Designing a minibinder for a carrier domain-containing protein

A surface that mixes nonpolar groups, hydroxyls and charges poses an awkward chemical problem: a binder has to cover the greasy parts while compensating any polar group it takes away from water. The site here, on a carrier domain-containing protein from Pseudomonadota, was such a surface, made of helices and neighboring loops.

The target sequence was: MEPKQLVDALIAIIGQIQTDSELECPPLTGATKPVGAVPEFDSKVWPVATTILATEINVPIPDDVNIFIDETTKAPRSIEEIAVFVCELQKKQGEKQAAA

The starting design, a helical minibinder of 94 residues, was: SVVLTAEEARELLREMRREARRLLREPERQAIRRFERMAEEGYGPDEEEFEEMLRILRKAARRFLIKRLRRRAGGSGLDEEIKQIVDDVMAEFQ

Structure prediction before any mutation:
Amino acid sequence: MEPKQLVDALIAIIGQIQTDSELECPPLTGATKPVGAVPEFDSKVWPVATTILATEINVPIPDDVNIFIDETTKAPRSIEEIAVFVCELQKKQGEKQAAA
Amino acid sequence: SVVLTAEEARELLREMRREARRLLREPERQAIRRFERMAEEGYGPDEEEFEEMLRILRKAARRFLIKRLRRRAGGSGLDEEIKQIVDDVMAEFQ
Repeated sequence: MEPKQLVDALIAIIGQIQTDSELECPPLTGATKPVGAVPEFDSKVWPVATTILATEINVPIPDDVNIFIDETTKAPRSIEEIAVFVCELQKKQGEKQAAA
Repeated sequence: SVVLTAEEARELLREMRREARRLLREPERQAIRRFERMAEEGYGPDEEEFEEMLRILRKAARRFLIKRLRRRAGGSGLDEEIKQIVDDVMAEFQ
């Protein structure tokens, strides 16, 4: 899956979560950092958003992986950075299946 | 639209129900495990927050399942049966 498709999916997912929560949602772009820029998009929401994304794109995301925060730097990822990160996870799974 | 015999329609509905159960169980299991991991680190939601997040997840799962099953049915005119299947399956997890 291409990063652009993942950016579009993330924008839709975050927007729908905000609608379902009756919260405001700013205009979202690839440059938006959900943690910080999106109202009440904190740690309690990350498991829900990650699960919805993994289900919709059919890419397993490990339970201990944080797509929204870089755990080494503690910096929030932009939507584009999240998309690239998830694409890399998808590539590793393809390599694992090919090796088997 | 696609025309099915009664037997073909029953088999398709059975397969869609099985698929709905499989698809719904995986997201809920994964979300619960992610919440449990956060709780172990001291960052988990309280009970009210947890129930709200599960409600949101279930709404998303319902939309996803209906969309997925409609594609599988390929215009067979089974929209009401699909909604019933999804609602029945989601009720099993209550």

All structures and effects on binding described here were computed, and none was tested by experiment. Each step made one or two replacements in the best design so far and was compared with it.

Step 1, R34N in the binder's first helix, was predicted to be strongly affinity-lowering. The arginine had lain against target P47, T50 and D63, hydrogen bonding to target T51 and the backbone of target I61. With asparagine, the binder could not be placed reliably. Its much shorter side chain probably could not span those partners, and R34 stayed.

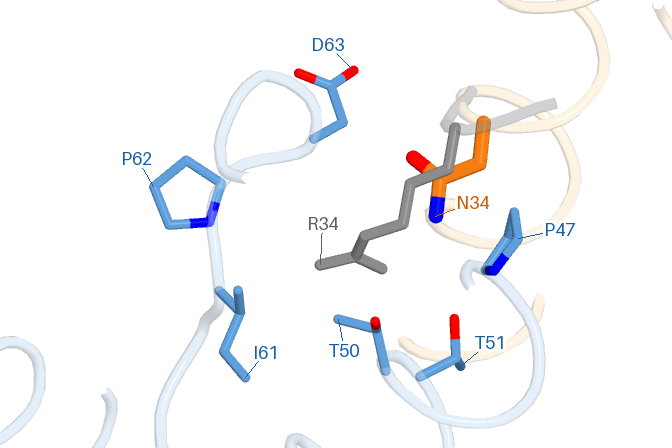
R34N is shown near target P47, T50, T51, I61 and D63, with the old side chain gray, the new one orange and the target's residues blue. Here and below, any dashes link polar atoms that lie close in one sampled model; the text follows the consensus of the predictions, so the two can differ.

Step 2 made F35V, and the modeled binder was likely much looser than the best design so far. The phenylalanine, also in the first helix, had covered target P47 and V48, while the valine variant had no trustworthy bound arrangement. Valine is smaller and less comfortable in a helix, and either property could have contributed. F35 was kept.

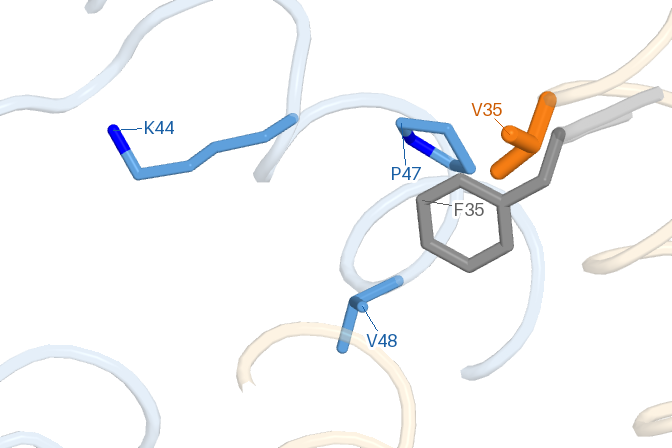
F35V is shown with target K44, P47 and V48.

Step 3, A31Q, brought a large decline in predicted affinity. This first-helix alanine had sat against target T51, and the glutamine variant gave no dependable complex. I would infer that the helices approach too closely here to accommodate a long polar side chain. Alanine remained.

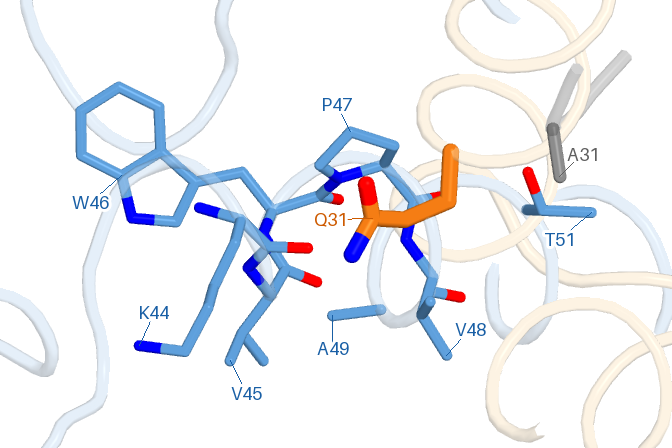
A31Q is overlaid on the earlier design's pose, near target W46, P47, V48 and T51.

Step 4 combined M38L in the first helix with E49D in the second, and predicted affinity improved over the best design so far. Leucine kept the methionine's contacts with target S43 and P47 and added target W46, while aspartate touched target K44 as glutamate had. Binder Y43 also settled against target W46 and hydrogen bonded to target E71. On the other hand, binder E41 came near the like-charged E71, and binder P27, F35 and M53 lost contact with target T55, V48 and V45, respectively. Better coverage of the tryptophan may have outweighed those costs, but neither replacement can take the credit alone. Both were carried forward.

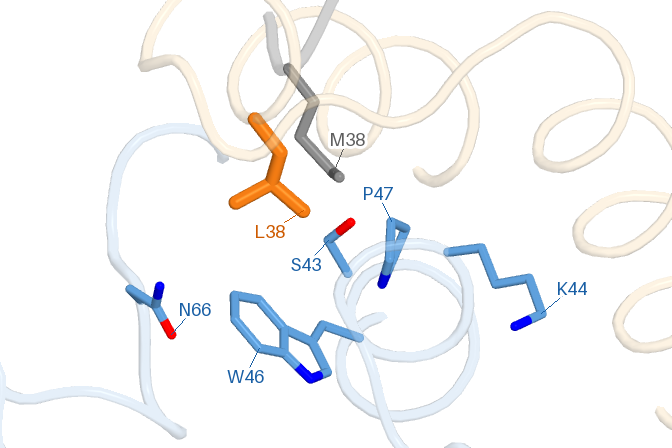
M38L is shown with target S43, K44, W46, P47 and N66.

Step 5, R37E with K59A, was predicted to be affinity-preserving. In the binder's first helix, R37 had touched target D63 and formed a salt bridge with target D64; glutamate kept only a contact with D64. In the second helix, alanine still touched target D20 but lacked the lysine's hydrogen bond to its backbone. Placing an acid beside acids might have been expected to hurt, so the contacts did not readily explain the tie. The pair was not adopted.

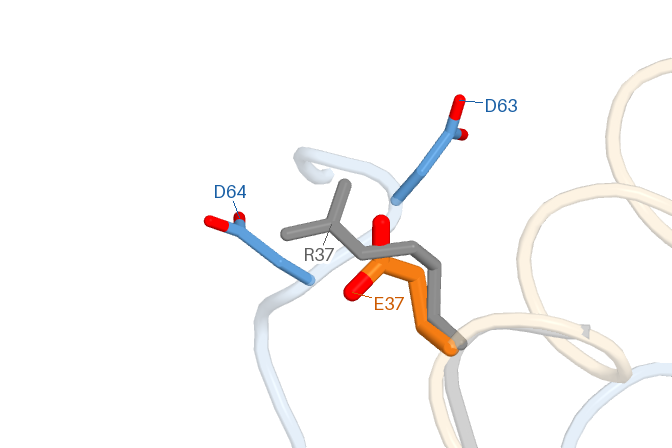
R37E is shown with target D63 and D64.

Step 6 made L38A, leaving the modeled binder likely on par with the best design so far. Leucine had contacted target S43, W46 and P47, whereas alanine only grazed S43, which binder P45 now touched too. This suggested that the leucine's own packing was dispensable, a reason for caution in assigning the earlier gain to it. L38 stayed.

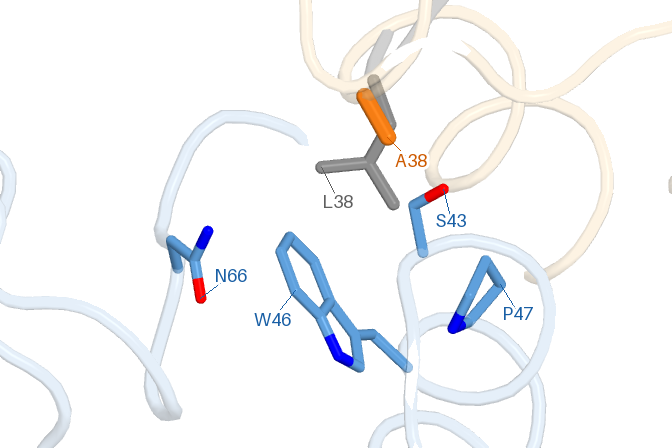
L38A is shown with target S43, W46, P47 and N66.

Step 7, R55F, produced no real departure in predicted affinity. Neither side chain at this second-helix position made a consistent contact with the target. An aromatic ring presumably offers little without a surface to rest on, and the replacement was set aside.

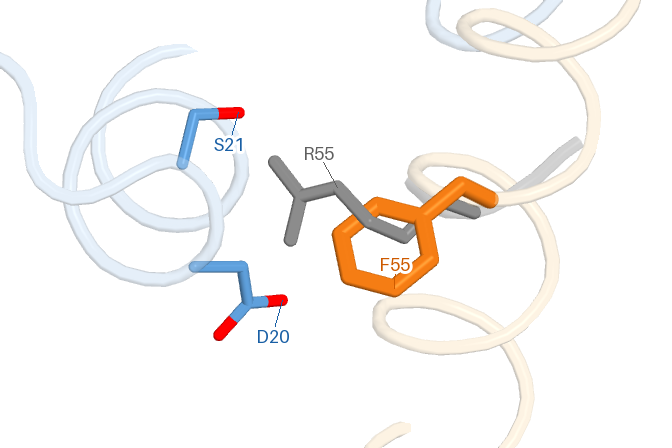
R55F is shown with target D20 and S21.

Step 8 paired A31E with F64V, and predicted affinity diminished sharply. Binder A31 had been in slight contact with target P47 and T51, and F64, in the binder's second helix, had rested on target T55. No reliable complex emerged for the variant. Glutamate may have crowded position 31, as suspected for glutamine, but the loss of the ring at 64 could also have mattered. Both replacements were dropped.

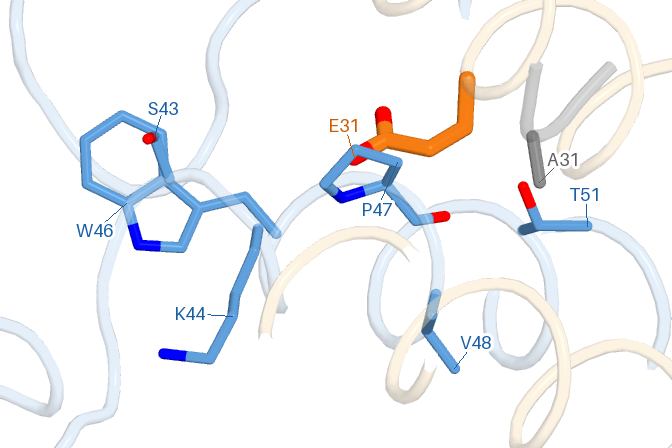
A31E is overlaid on the earlier design's pose, near target W46, P47, V48 and T51.

Step 9, F35L, came out as strongly affinity-lowering in the prediction. Phenylalanine had reached target K44 and P47, but leucine reached only P47. Binder L38 and Y43 both lost target W46, and renewed contacts of binder P27 and M53 with target T55 and V45 apparently did not compensate. Leucine suits a helix well, so this result and the valine one together pointed to a need for the ring's size and flat shape. F35 again stayed.

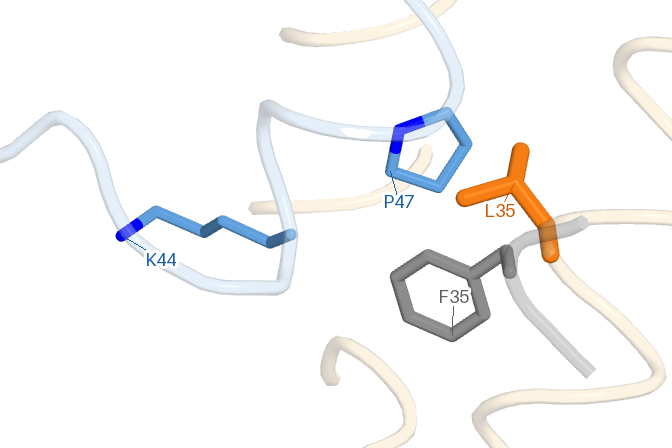
F35L is shown with target K44 and P47.

Step 10 made R34L and D49Q, and the modeled binder was likely looser than the best design so far. Leucine preserved the packing against target P47, T50 and D63 but could not make the hydrogen bonds to target T51 and I61. Glutamine still touched target K44, though without a complementary charge. Binder Q30 and R37 gained hydrogen bonds to the target backbone, while binder Y43 lost target W46 and E71. The result fitted a role for the arginine's polar tip, although the effects of the two replacements could not be separated. Neither was kept.

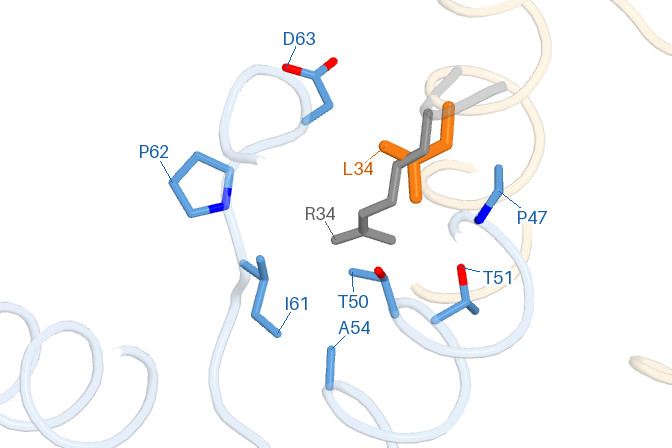
R34L is shown with target P47, T50, T51, I61 and D63.

Step 11, Y43A, gave a steep decline in computed affinity. From the loop between the binder's first two helices, tyrosine had leaned on target W46 and hydrogen bonded to target E71. With alanine, the binder's placement became uncertain. A methyl group can replace neither the aromatic surface nor the hydroxyl, and this step did not distinguish the two losses. The tyrosine was retained.

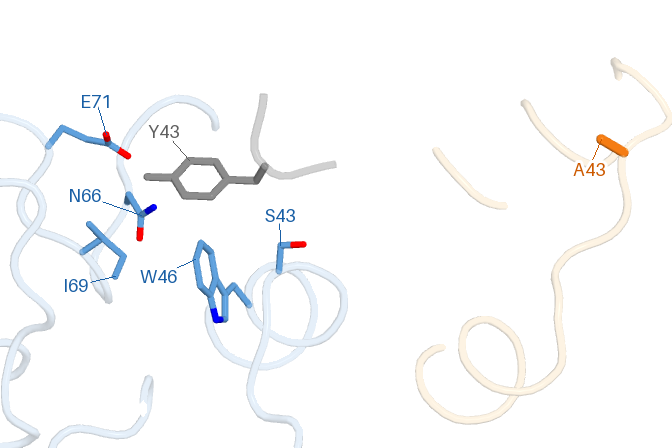
Y43A is overlaid on the earlier design's pose, near target S43, W46, N66, I69 and E71.

Step 12 made I56L in the second helix, and predicted affinity improved. Isoleucine had contacted target I17 and V48, whereas leucine contacted target D20 and V48. Binder L57 shifted from target V48 to T51, and binder R37 lost its contact with target D63. The two side chains are the same size, so the gain may have reflected leucine's different branching or its greater preference for helices. L56 was carried forward.

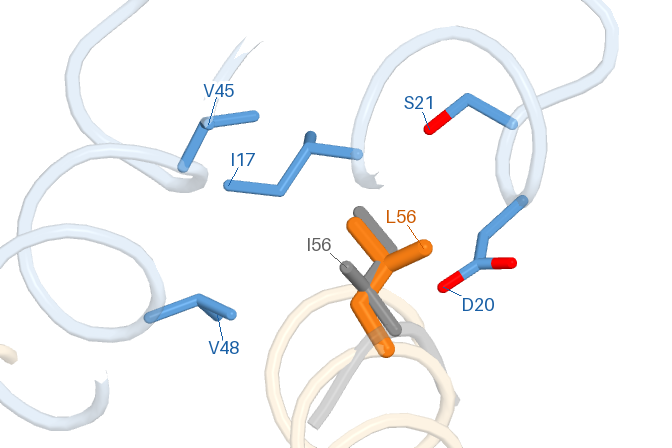
I56L is shown with target I17, D20, S21, V45 and V48.

Step 13, P45T, was predicted to preserve affinity. Both residues at this binder loop position only brushed target S43, although binder Y43 gained a contact with that serine. The loop apparently did not depend on proline's rigidity, but threonine offered no advantage and was not adopted.

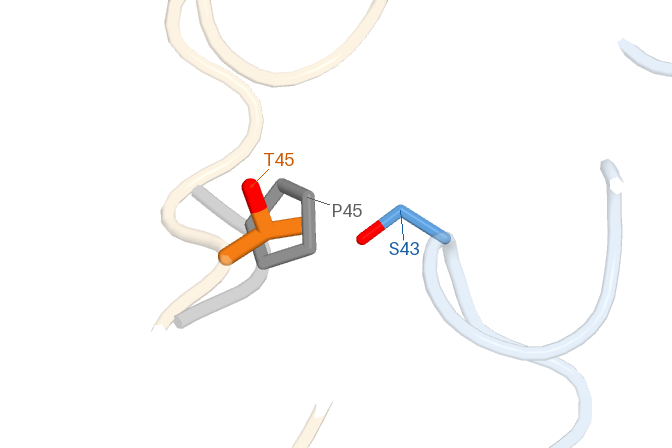
P45T is shown with target S43.

Step 14 made P27M, and the modeled binder was likely tighter than the best design so far. This first-helix proline had only skimmed target T51 and T55, while methionine lay against both. The backbone of binder A31 gained a hydrogen bond to target T51, and binder R37 regained target D63. Binder L56 traded target V48 for S21, and binder L57 left target T51. A flexible nonpolar chain can cover threonine methyl groups, and removing proline may also have relaxed the helix. M27 was carried forward.

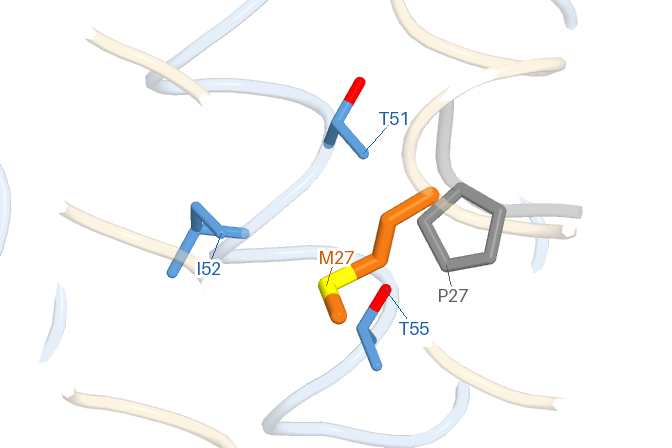
P27M is shown with target T51, I52 and T55.

Step 15, R33N, brought no appreciable change in predicted affinity. The first-helix arginine had formed a salt bridge with target D63. Asparagine stayed in contact and made a hydrogen bond instead, while binder M53 picked up target K44. A neutral polar partner seemed adequate here, but without a gain R33 stayed.

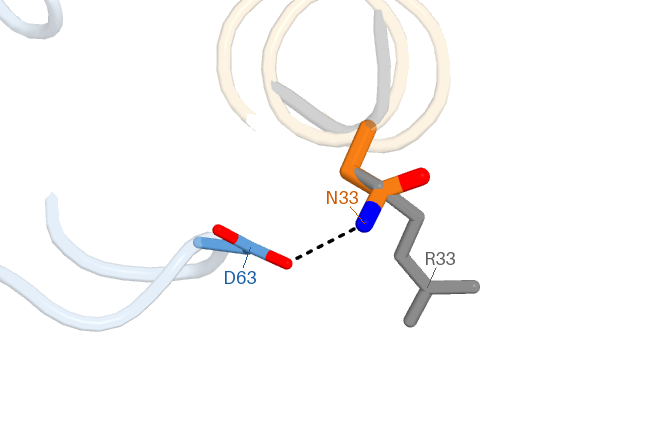
R33N is shown with target D63.

Step 16 made K83E in the third helix, and predicted affinity was retained. Neither residue consistently touched the target, which probably explains why reversing the charge mattered little. Binder A31 lost its packing against target T51 without evident cost. The replacement was not kept.

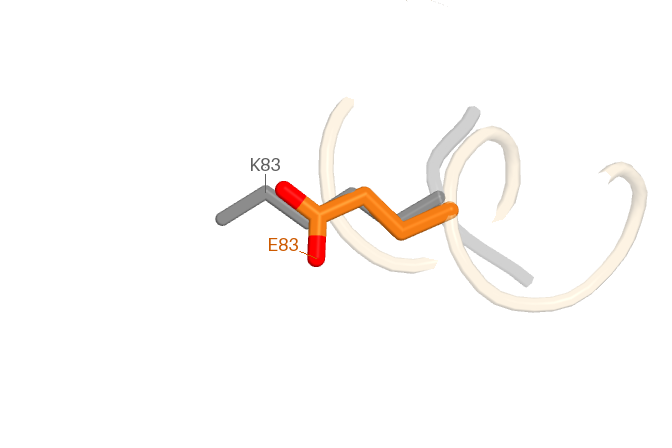
K83E is shown, with no target residue close enough to be drawn.

The best design overall was the one from step 14, carrying P27M, M38L, E49D and I56L. It was predicted to bind far better than the start, with a confidently modeled interface.

Its sequence was: SVVLTAEEARELLREMRREARRLLREMERQAIRRFERLAEEGYGPDEEDFEEMLRLLRKAARRFLIKRLRRRAGGSGLDEEIKQIVDDVMAEFQ

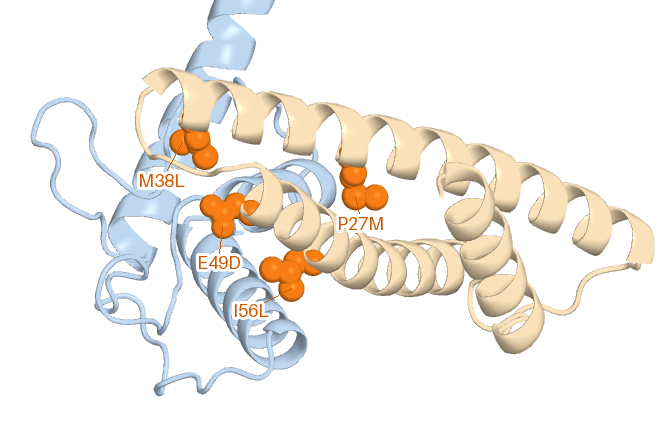
The whole final complex is shown with the target pale blue, the binder pale orange and the side chains that differ from the start as orange spheres.

For this target, the predictions favored an arginine at binder position 34, long enough to lie across target P47 and T50 and hydrogen bond to target T51 and the I61 backbone. They also favored aromatic rings, with binder F35 against target K44 and P47 and binder Y43 against target W46. Around that core, they preferred a small residue at binder 31, methionine at 27 over the target's threonines, and leucine at 56. Binder L38 and D49 helped as a pair, although alanine served about as well at 38.

The changes to avoid, on these predictions, were shortening binder R34, removing the ring at 35 or 43, and putting a long polar side chain at 31. Binder positions 33, 37, 45, 55, 59 and 83 tolerated the replacements tried, even where a salt bridge was lost. Close fit along the target helix from W46 to T55 appeared to matter more than pairing charges with the acidic loop beside it.